The target is a bacterial nucleotidyltransferase domain-containing protein.

Target sequence: MVTKQQIKQLTMKIVRDFNPVRVILFGSYGYGEPDENSDVDLLVVLPSVENRIRKSSEIHRSVFSGFPLDVIVYSEQSLNERLKKEDFFLREIIQKGQLLYETPDA

Starting nanobody, numbered sequentially along the chain: QVQLVESGGGLVQAGDSLRLSCAASGRTFSNYRMGWFRQAPGKERERVASITALEIEIDYADSVKGRFTISRDNAKRTLYLQMNTLKPEDTAVYYCAAIDNLRRTYWGQGTQVTVSS

Backbone model:
């Protein structure tokens, strides 16, 4: 089972290296009941993204988690566009997810 | 939706300590960024401290740094504010706040803290 401290240290590395707008924990570790096989699921919101799939791969390569990890990436603009189109998956993440980090820009 | 109830306020002398608590009911507490705000008579409500779900980001107003400590216990659904070395300028109604991922803010009713000189 992945610990709170492991998720915290992973998040701090992502924040340091990628300067996200927000990092949100979702899935079983965020709002479910995780087991030994569960991924840690993170939504990483960046100021801008040219290619979400490539950026996700970049983040995966740059962090050494030592545990199953799934990172999905959106820009703030593309996240808002998908939420306006009533994307139920992202809506659930936003409504139920744990906010791990938000840039102090406000 | 979440309901928030503050406790622990009172009348104290300068230099004293108080610990505020905020009990949350309703939704899962861990989904929220939590914070303490305060409002003195004739002034605008101001942020005192905030804390994210895993305590990754903790922030304080400059006027309280080093004296106040925010913490949360997600299992007990409780937010805390430890206020040390209280000053008359800390006199205010203190509000617990929960901020969801849509940036909507839910407020408690407030608890009065009065610091006499």
């Amino acid at each position: 089972m992945v610990t709170k401290q492991q998720i915290k240290q992973l998040t701090m590395k992502i924040v340091r290296d990628f300067n996200p707008v927000r990092v949100i924990l979702f899935g079983s570790y965020g709002y479910g009941e995780p087991d030994e096989n569960s991924d840690v699921d993170l939504l990483v919101v960046l100021p801008s993204v040219e290619n979400r799939i490539r950026k996700s791969s970049e983040i995966h390569r740059s962090v050494f988690s030592g545990f199953p990890l799934d990172v999905i990436v959106y820009s703030e603009q593309s996240l808002n566009e998908r939420l306006k189109k009533e994307d139920f998956f992202l809506r659930e993440i936003i409504q139920k997810g744990q906010l791990l980090y938000e840039t102090p820009d406000a | 939706q979440v309901q928030l109830v503050e406790s622990g306020g009172g009348l104290v002398q300068a230099g004293d300590s108080l610990r505020l608590s905020c009990a949350a009911s309703g939704r899962t507490f861990s989904n929220y960024r939590m914070g303490w705000f305060r409002q003195a008579p004739g002034k605008e409500r101001e942020r005192v401290a905030s804390i994210t779900a895993l305590e990754i980001e903790i922030d304080y107003a400059d006027s309280v740094k080093g004296r106040f400590t925010i913490s949360r216990d997600n299992a007990k659904r409780t937010l805390y504010l430890q206020m040390n070395t209280l000053k008359p300028e800390d006199t205010a109604v203190y509000y617990c706040a929960a901020i969801d991922n849509l940036r909507r803010t839910y407020w408690g009713q407030g608890t009065q803290v009065t610091v006499s000189s």

All structures and binding effects described here are computed, not measured.

## Design 1: R33Y

The binder's Arg33, in CDR1, lies against target Leu99 and forms a salt bridge with Glu102. With tyrosine there, the design scores far below the parent sequence. The model cannot place it reliably, so its contacts are unknown, but a neutral ring cannot supply that charge pairing.

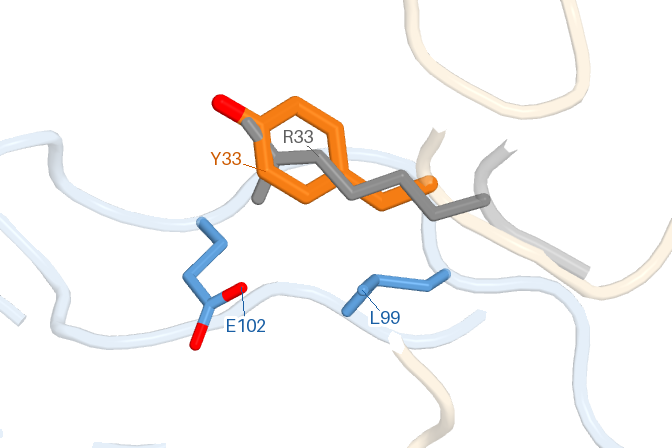
R33Y beside target Leu99 and Glu102, with the old side chain gray, the new one orange and target residues blue. Throughout, dashed lines are the polar contacts of just the one model drawn; the description keeps to bonds found in a majority of the models.

## Design 2: E55Y

Glu55, in the binder's CDR2, only grazes target Lys8. Tyrosine brings a large predicted loss and an uncertain binding position. So slight an original contact does not explain the result.

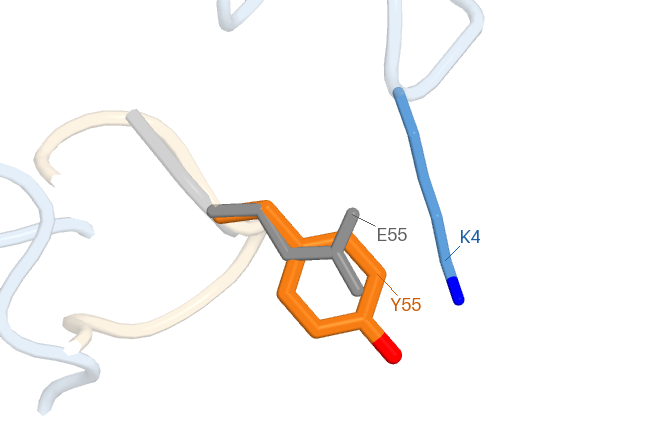
E55Y near target Lys4.

## Design 3: N31Q/I56Y

The binder's Asn31 (CDR1) rests on target Lys96 and hydrogen-bonds to its backbone, while Ile56 (CDR2) sits against Lys8, Thr11 and Leu100. The pair of replacements is much less likely to bind, by the model. No dependable pose emerges. Both side chains grow, and either could disturb a close fit.

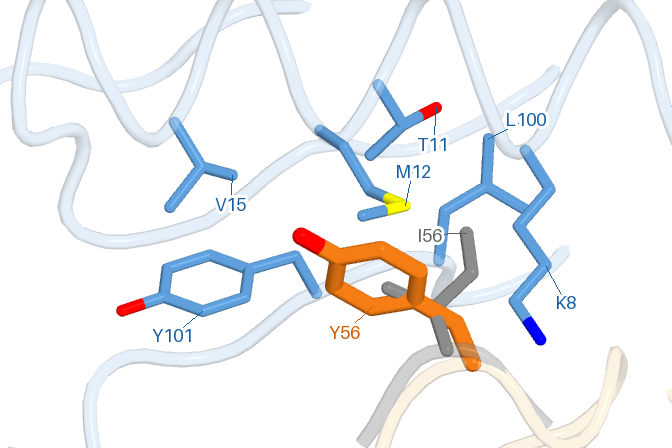
I56Y among target Lys8, Thr11, Met12 and Leu100.

## Design 4: E57I

In CDR2, the binder's Glu57 makes marginal contact with target Tyr101, Glu102 and Pro104. Isoleucine scores below the parent sequence, and its placement is unresolved. A purely hydrophobic side chain may be a poor match for the polar groups here.

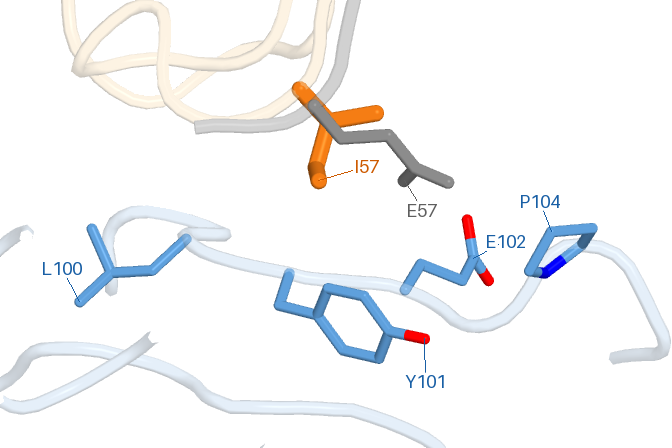
E57I near target Tyr101, Glu102 and Pro104.

## Design 5: R103S

The binder's Arg103, in CDR3, forms salt bridges with target Glu76 and Glu102, though it also lies near the like-charged Arg22. Serine gives a predicted loss, with no trustworthy model of the complex. It is short and neutral, so losing the salt bridges probably outweighs any relief from repulsion.

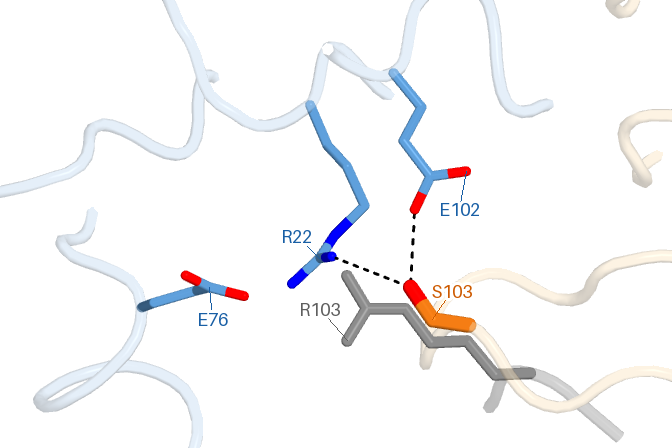
R103S with target Arg22, Glu76 and Glu102.

## Design 6: S30R/L54S

Binder Ser30 (CDR1) touches target Gln98, and Leu54 (CDR2) nestles against Lys4, Ile7 and Leu100. This design scores far below the parent sequence and cannot be positioned with confidence. Serine gives up leucine's hydrophobic surface, a plausible cost, but the new arginine may contribute too.

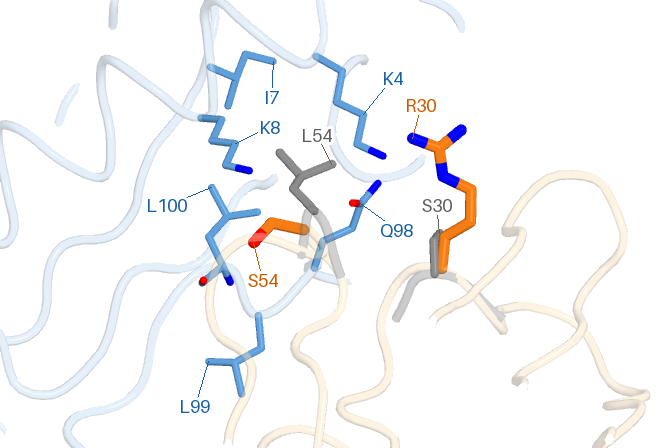
S30R/L54S overlaid on the earlier pose, near target Lys4, Ile7, Gln98 and Leu100.

## Design 7: S30D/E57Q

Here the binder's Ser30, next to target Gln98, changes along with Glu57, at the edge of Tyr101, Glu102 and Pro104. The result is a large predicted gain, and this design becomes the parent sequence.

Gln57 lies against Tyr101 and hydrogen-bonds to the backbone of Glu102, while Asp30 only brushes Gln98. Elsewhere in the binder, Thr52 gains contact with target Leu99, and Asn31 loses its bond to the Lys96 backbone. Glutamine may help by removing a negative charge near Glu102 while offering a hydrogen-bond donor, which isoleucine lacks. Neither replacement is tested alone, however, so the credit belongs to the pair.

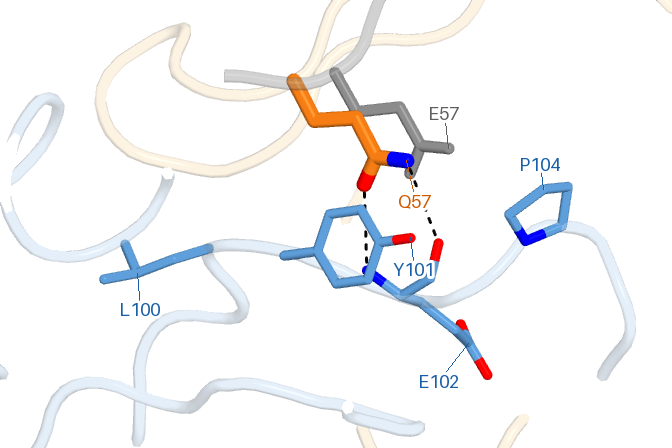
E57Q beside target Tyr101, Glu102 and Pro104.

## Design 8: D30H/N101R

The binder's Asp30 skims target Gln98. Its Asn101, in CDR3, rests on Ile94, hydrogen-bonds to the backbones of Ile94 and Gly97, and bonds to Arg22 through its own backbone. By the model, the new design is far less likely to bind, and its pose is uncertain. Arginine could crowd this site and repel Arg22, although its effect cannot be separated from the histidine's.

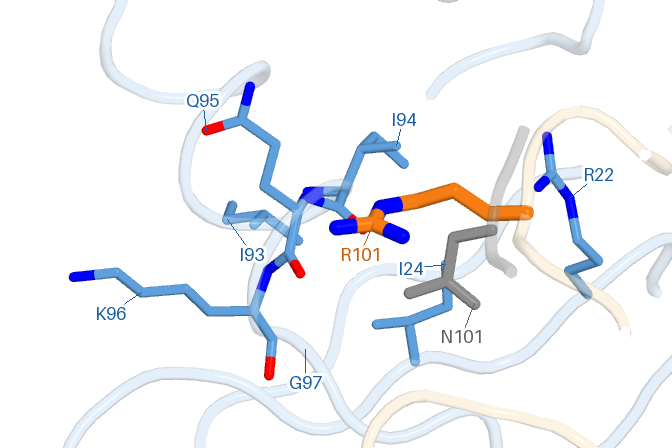
N101R overlaid on the earlier pose, among target Arg22, Ile24, Ile94 and Gly97.

## Design 9: I56V

Binder Ile56 contacts Lys8 and Thr11 on a target helix and Leu100 on a strand. Valine scores above the parent sequence and is carried forward. It keeps those contacts and also touches Met12. The smaller branched side chain may settle more easily against the helix.

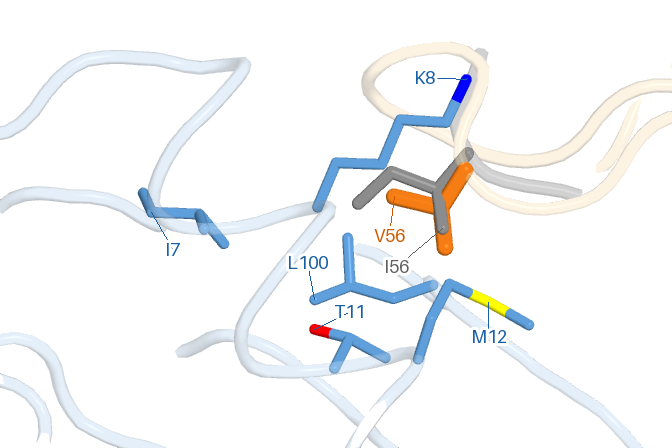
I56V against target Lys8, Thr11, Met12 and Leu100.

## Design 10: N101I

The side chain of binder Asn101 hydrogen-bonds to the target backbone at Ile94 and Gly97, where a helix ends. Replacing it with isoleucine leads to a predicted loss.

Ile101 keeps the backbone bond to Arg22 and presses against Ile24, Ile94 and Gly97, but cannot make the side-chain hydrogen bonds. The binder's Asn31 shifts from target Gln95 to Lys96 and Gly97, and its Arg33 and Thr52 lose contact with Leu99. Hydrophobic contact apparently does not make up for leaving backbone groups without their partner.

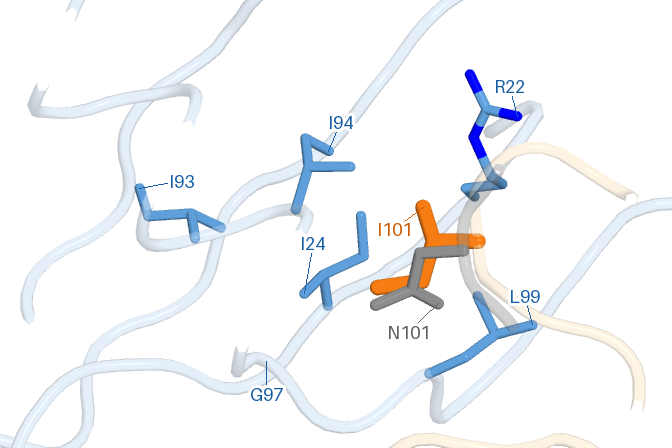
N101I among target Arg22, Ile24, Ile94 and Gly97.

## Design 11: R33Y

This replacement returns on the updated parent sequence, where binder Arg33 still meets target Leu99 and Glu102. The predicted loss is again large. This time the contacts can be read: Tyr33 still touches Leu99, but the salt bridge is gone, which points to charge as the missing feature.

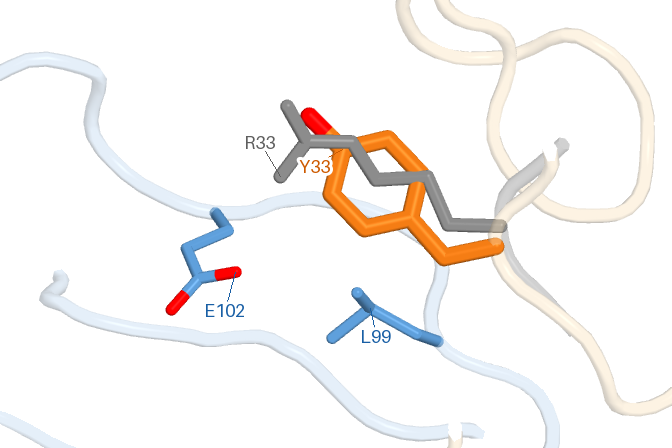
R33Y next to target Leu99 and Glu102.

## Design 12: N31G/N101I

Binder Asn31 hydrogen-bonds to the backbone of target Gln95, and Asn101 to those of Ile94 and Gly97. The design scores below the parent sequence.

Gly31 forms a backbone-to-backbone bond with Leu99, and Ile101 again trades side-chain hydrogen bonds for contact with Ile24, Ile94 and Gly97. Binder Asp30 and Thr52 lose touch with Gln98 and Leu99, respectively. N101I is unfavorable alone, and glycine does not rescue it.

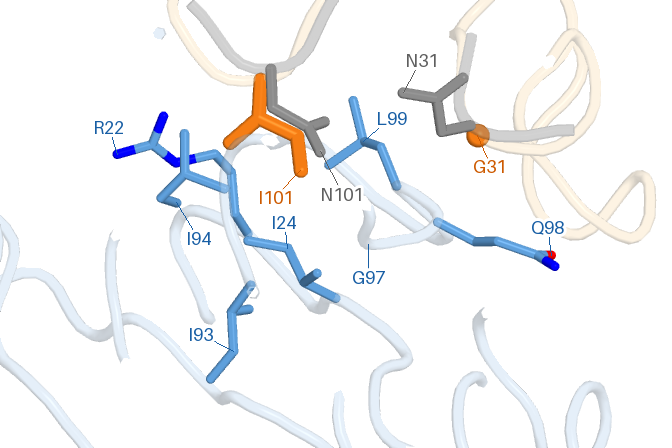
N31G/N101I with target Arg22, Ile94, Gly97 and Leu99.

## Design 13: R103F

Binder Arg103 pairs with target Glu76 and Glu102, close to Arg22. Phenylalanine makes the design much less likely to bind, by the model.

The ring lies against Arg22, but the salt bridges vanish, as does the backbone bond from binder Asn101 to Arg22. Binder Asn31 picks up a bond to the Lys96 backbone. As with serine, the likely cost is the lost positive charge, and a bulky ring may also displace the loop.

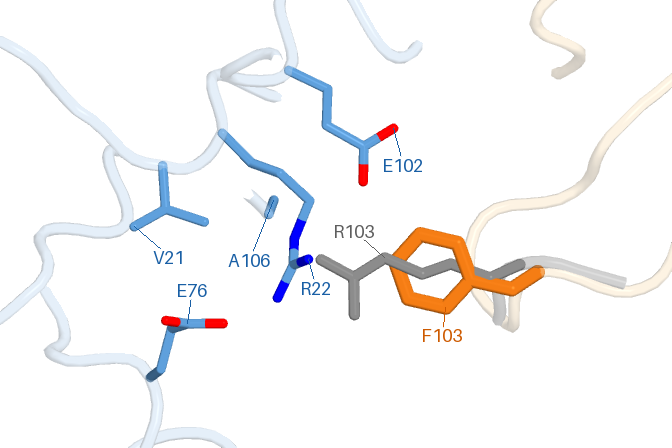
R103F near target Arg22, Glu76 and Glu102.

## Design 14: A53N

Ala53, in the binder's CDR2, touches target Gln98 and makes a backbone-to-backbone hydrogen bond with Leu99. Asparagine yields a predicted loss. It keeps these contacts and even adds a hydrogen bond to Gln98, so the contacts do not account for the outcome. A larger side chain may be awkward where the backbones come so close.

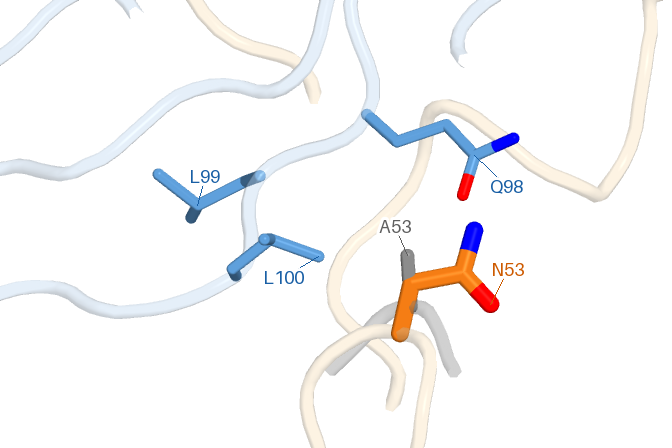
A53N beside target Gln98, Leu99 and Leu100.

## Design 15: L54I

Binder Leu54 fits against target Lys4, Ile7 and Leu100. Its isomer isoleucine scores below the parent sequence. It touches the same residues, and binder Asn31 gains contact with Lys96, so there is no obvious cause. Branching nearer the backbone may suit this patch less well.

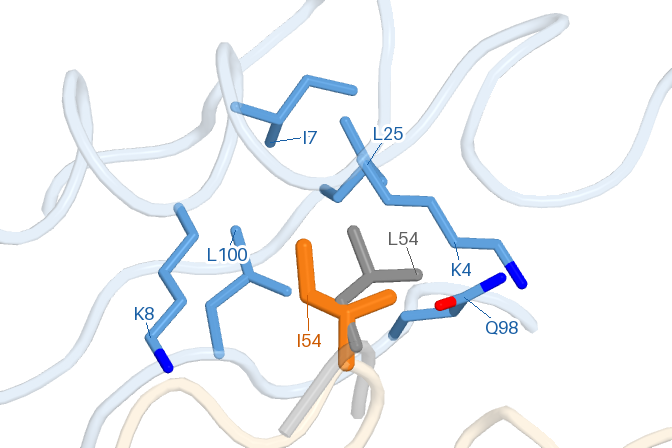
L54I among target Lys4, Ile7, Leu25 and Leu100.

## Design 16: A53T/R103K

Binder Ala53 sits by target Gln98 with its backbone bonded to Leu99, and Arg103 bridges Glu76 and Glu102. Together the replacements produce a large predicted loss.

Thr53 touches and hydrogen-bonds to Gln98 but loses the backbone bond, and neighboring Thr52 also parts from Leu99. Lys103 pairs with Glu102 but not Glu76. Threonine's branch may push the strand away, and lysine lacks arginine's broad charged tip. Either or both could be responsible.

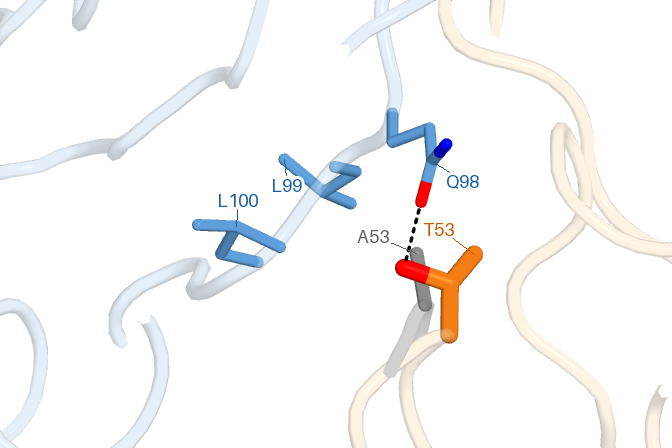
A53T next to target Gln98, Leu99 and Leu100.

## Design 17: R33H

Binder Arg33 lies across target Leu99 and pairs with Glu102. With histidine, the design is less likely to bind, by the model. His33 retains the Leu99 contact without the salt bridge. Shorter and mostly neutral, it probably shares tyrosine's shortcoming.

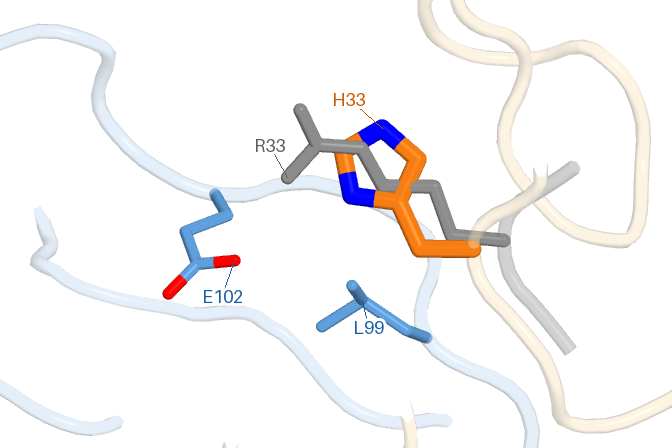
R33H with target Leu99 and Glu102.

## Design 18: A53G

Binder Ala53 rests on target Gln98 beside its backbone bond to Leu99. Glycine brings a predicted gain and is kept. The Gln98 contact goes, the backbone bond stays, and binder Asn31 gains contact with Lys96. Given the result with asparagine, extra room or backbone freedom seems more useful here than side-chain contact.

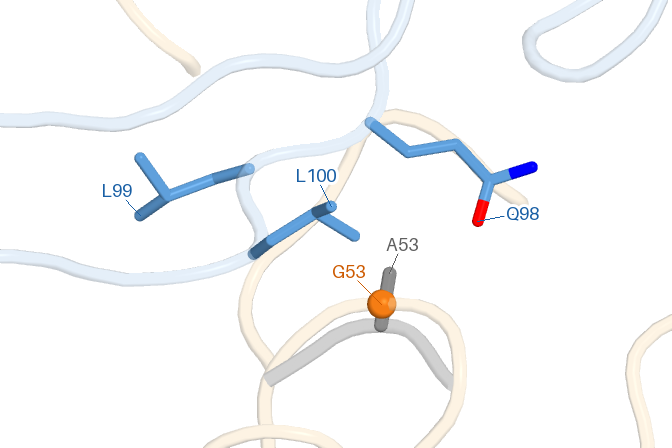
A53G beside target Gln98, Leu99 and Leu100.

## The final design

The best design is S30D/A53G/I56V/E57Q. It scores far above the starting nanobody, and its interface is predicted with confidence.

Final sequence: QVQLVESGGGLVQAGDSLRLSCAASGRTFDNYRMGWFRQAPGKERERVASITGLEVQIDYADSVKGRFTISRDNAKRTLYLQMNTLKPEDTAVYYCAAIDNLRRTYWGQGTQVTVSS

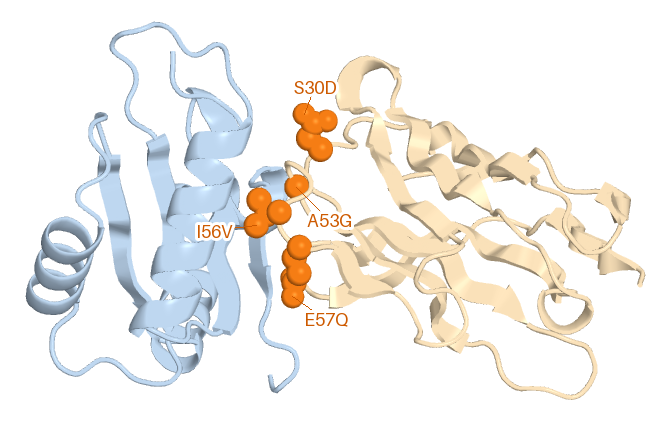
The final complex, with the target pale blue, the binder pale orange and side chains that differ from the start as orange spheres.

## What the target wants

The predictions favor a CDR2 that closely follows the target strand from Gln98 to Glu102. Binder Thr52 and Gly53 hydrogen-bond to its backbone, and position 53 does best with no side chain. Leucine at 54 and the smaller valine at 56 cover the patch between Leu100 and the helix bearing Lys4, Ile7, Lys8 and Thr11. Neutral, polar glutamine suits 57, though the evidence comes only in combination with Asp30.

The models also favor arginines at binder positions 33 and 103, facing target Glu102 and, for 103, Glu76. Asparagine at 101 satisfies the target backbone at Ile94 and Gly97. Asn31 and Leu102 complete the binder's contacts with that helix, though neither is varied alone.

The predictions argue against neutral replacements for either arginine, added bulk at 53, tyrosine at 55, and isoleucine at 54, 57 or 101. New contacts tend not to pay when they cost a salt bridge or a hydrogen bond to the target's backbone.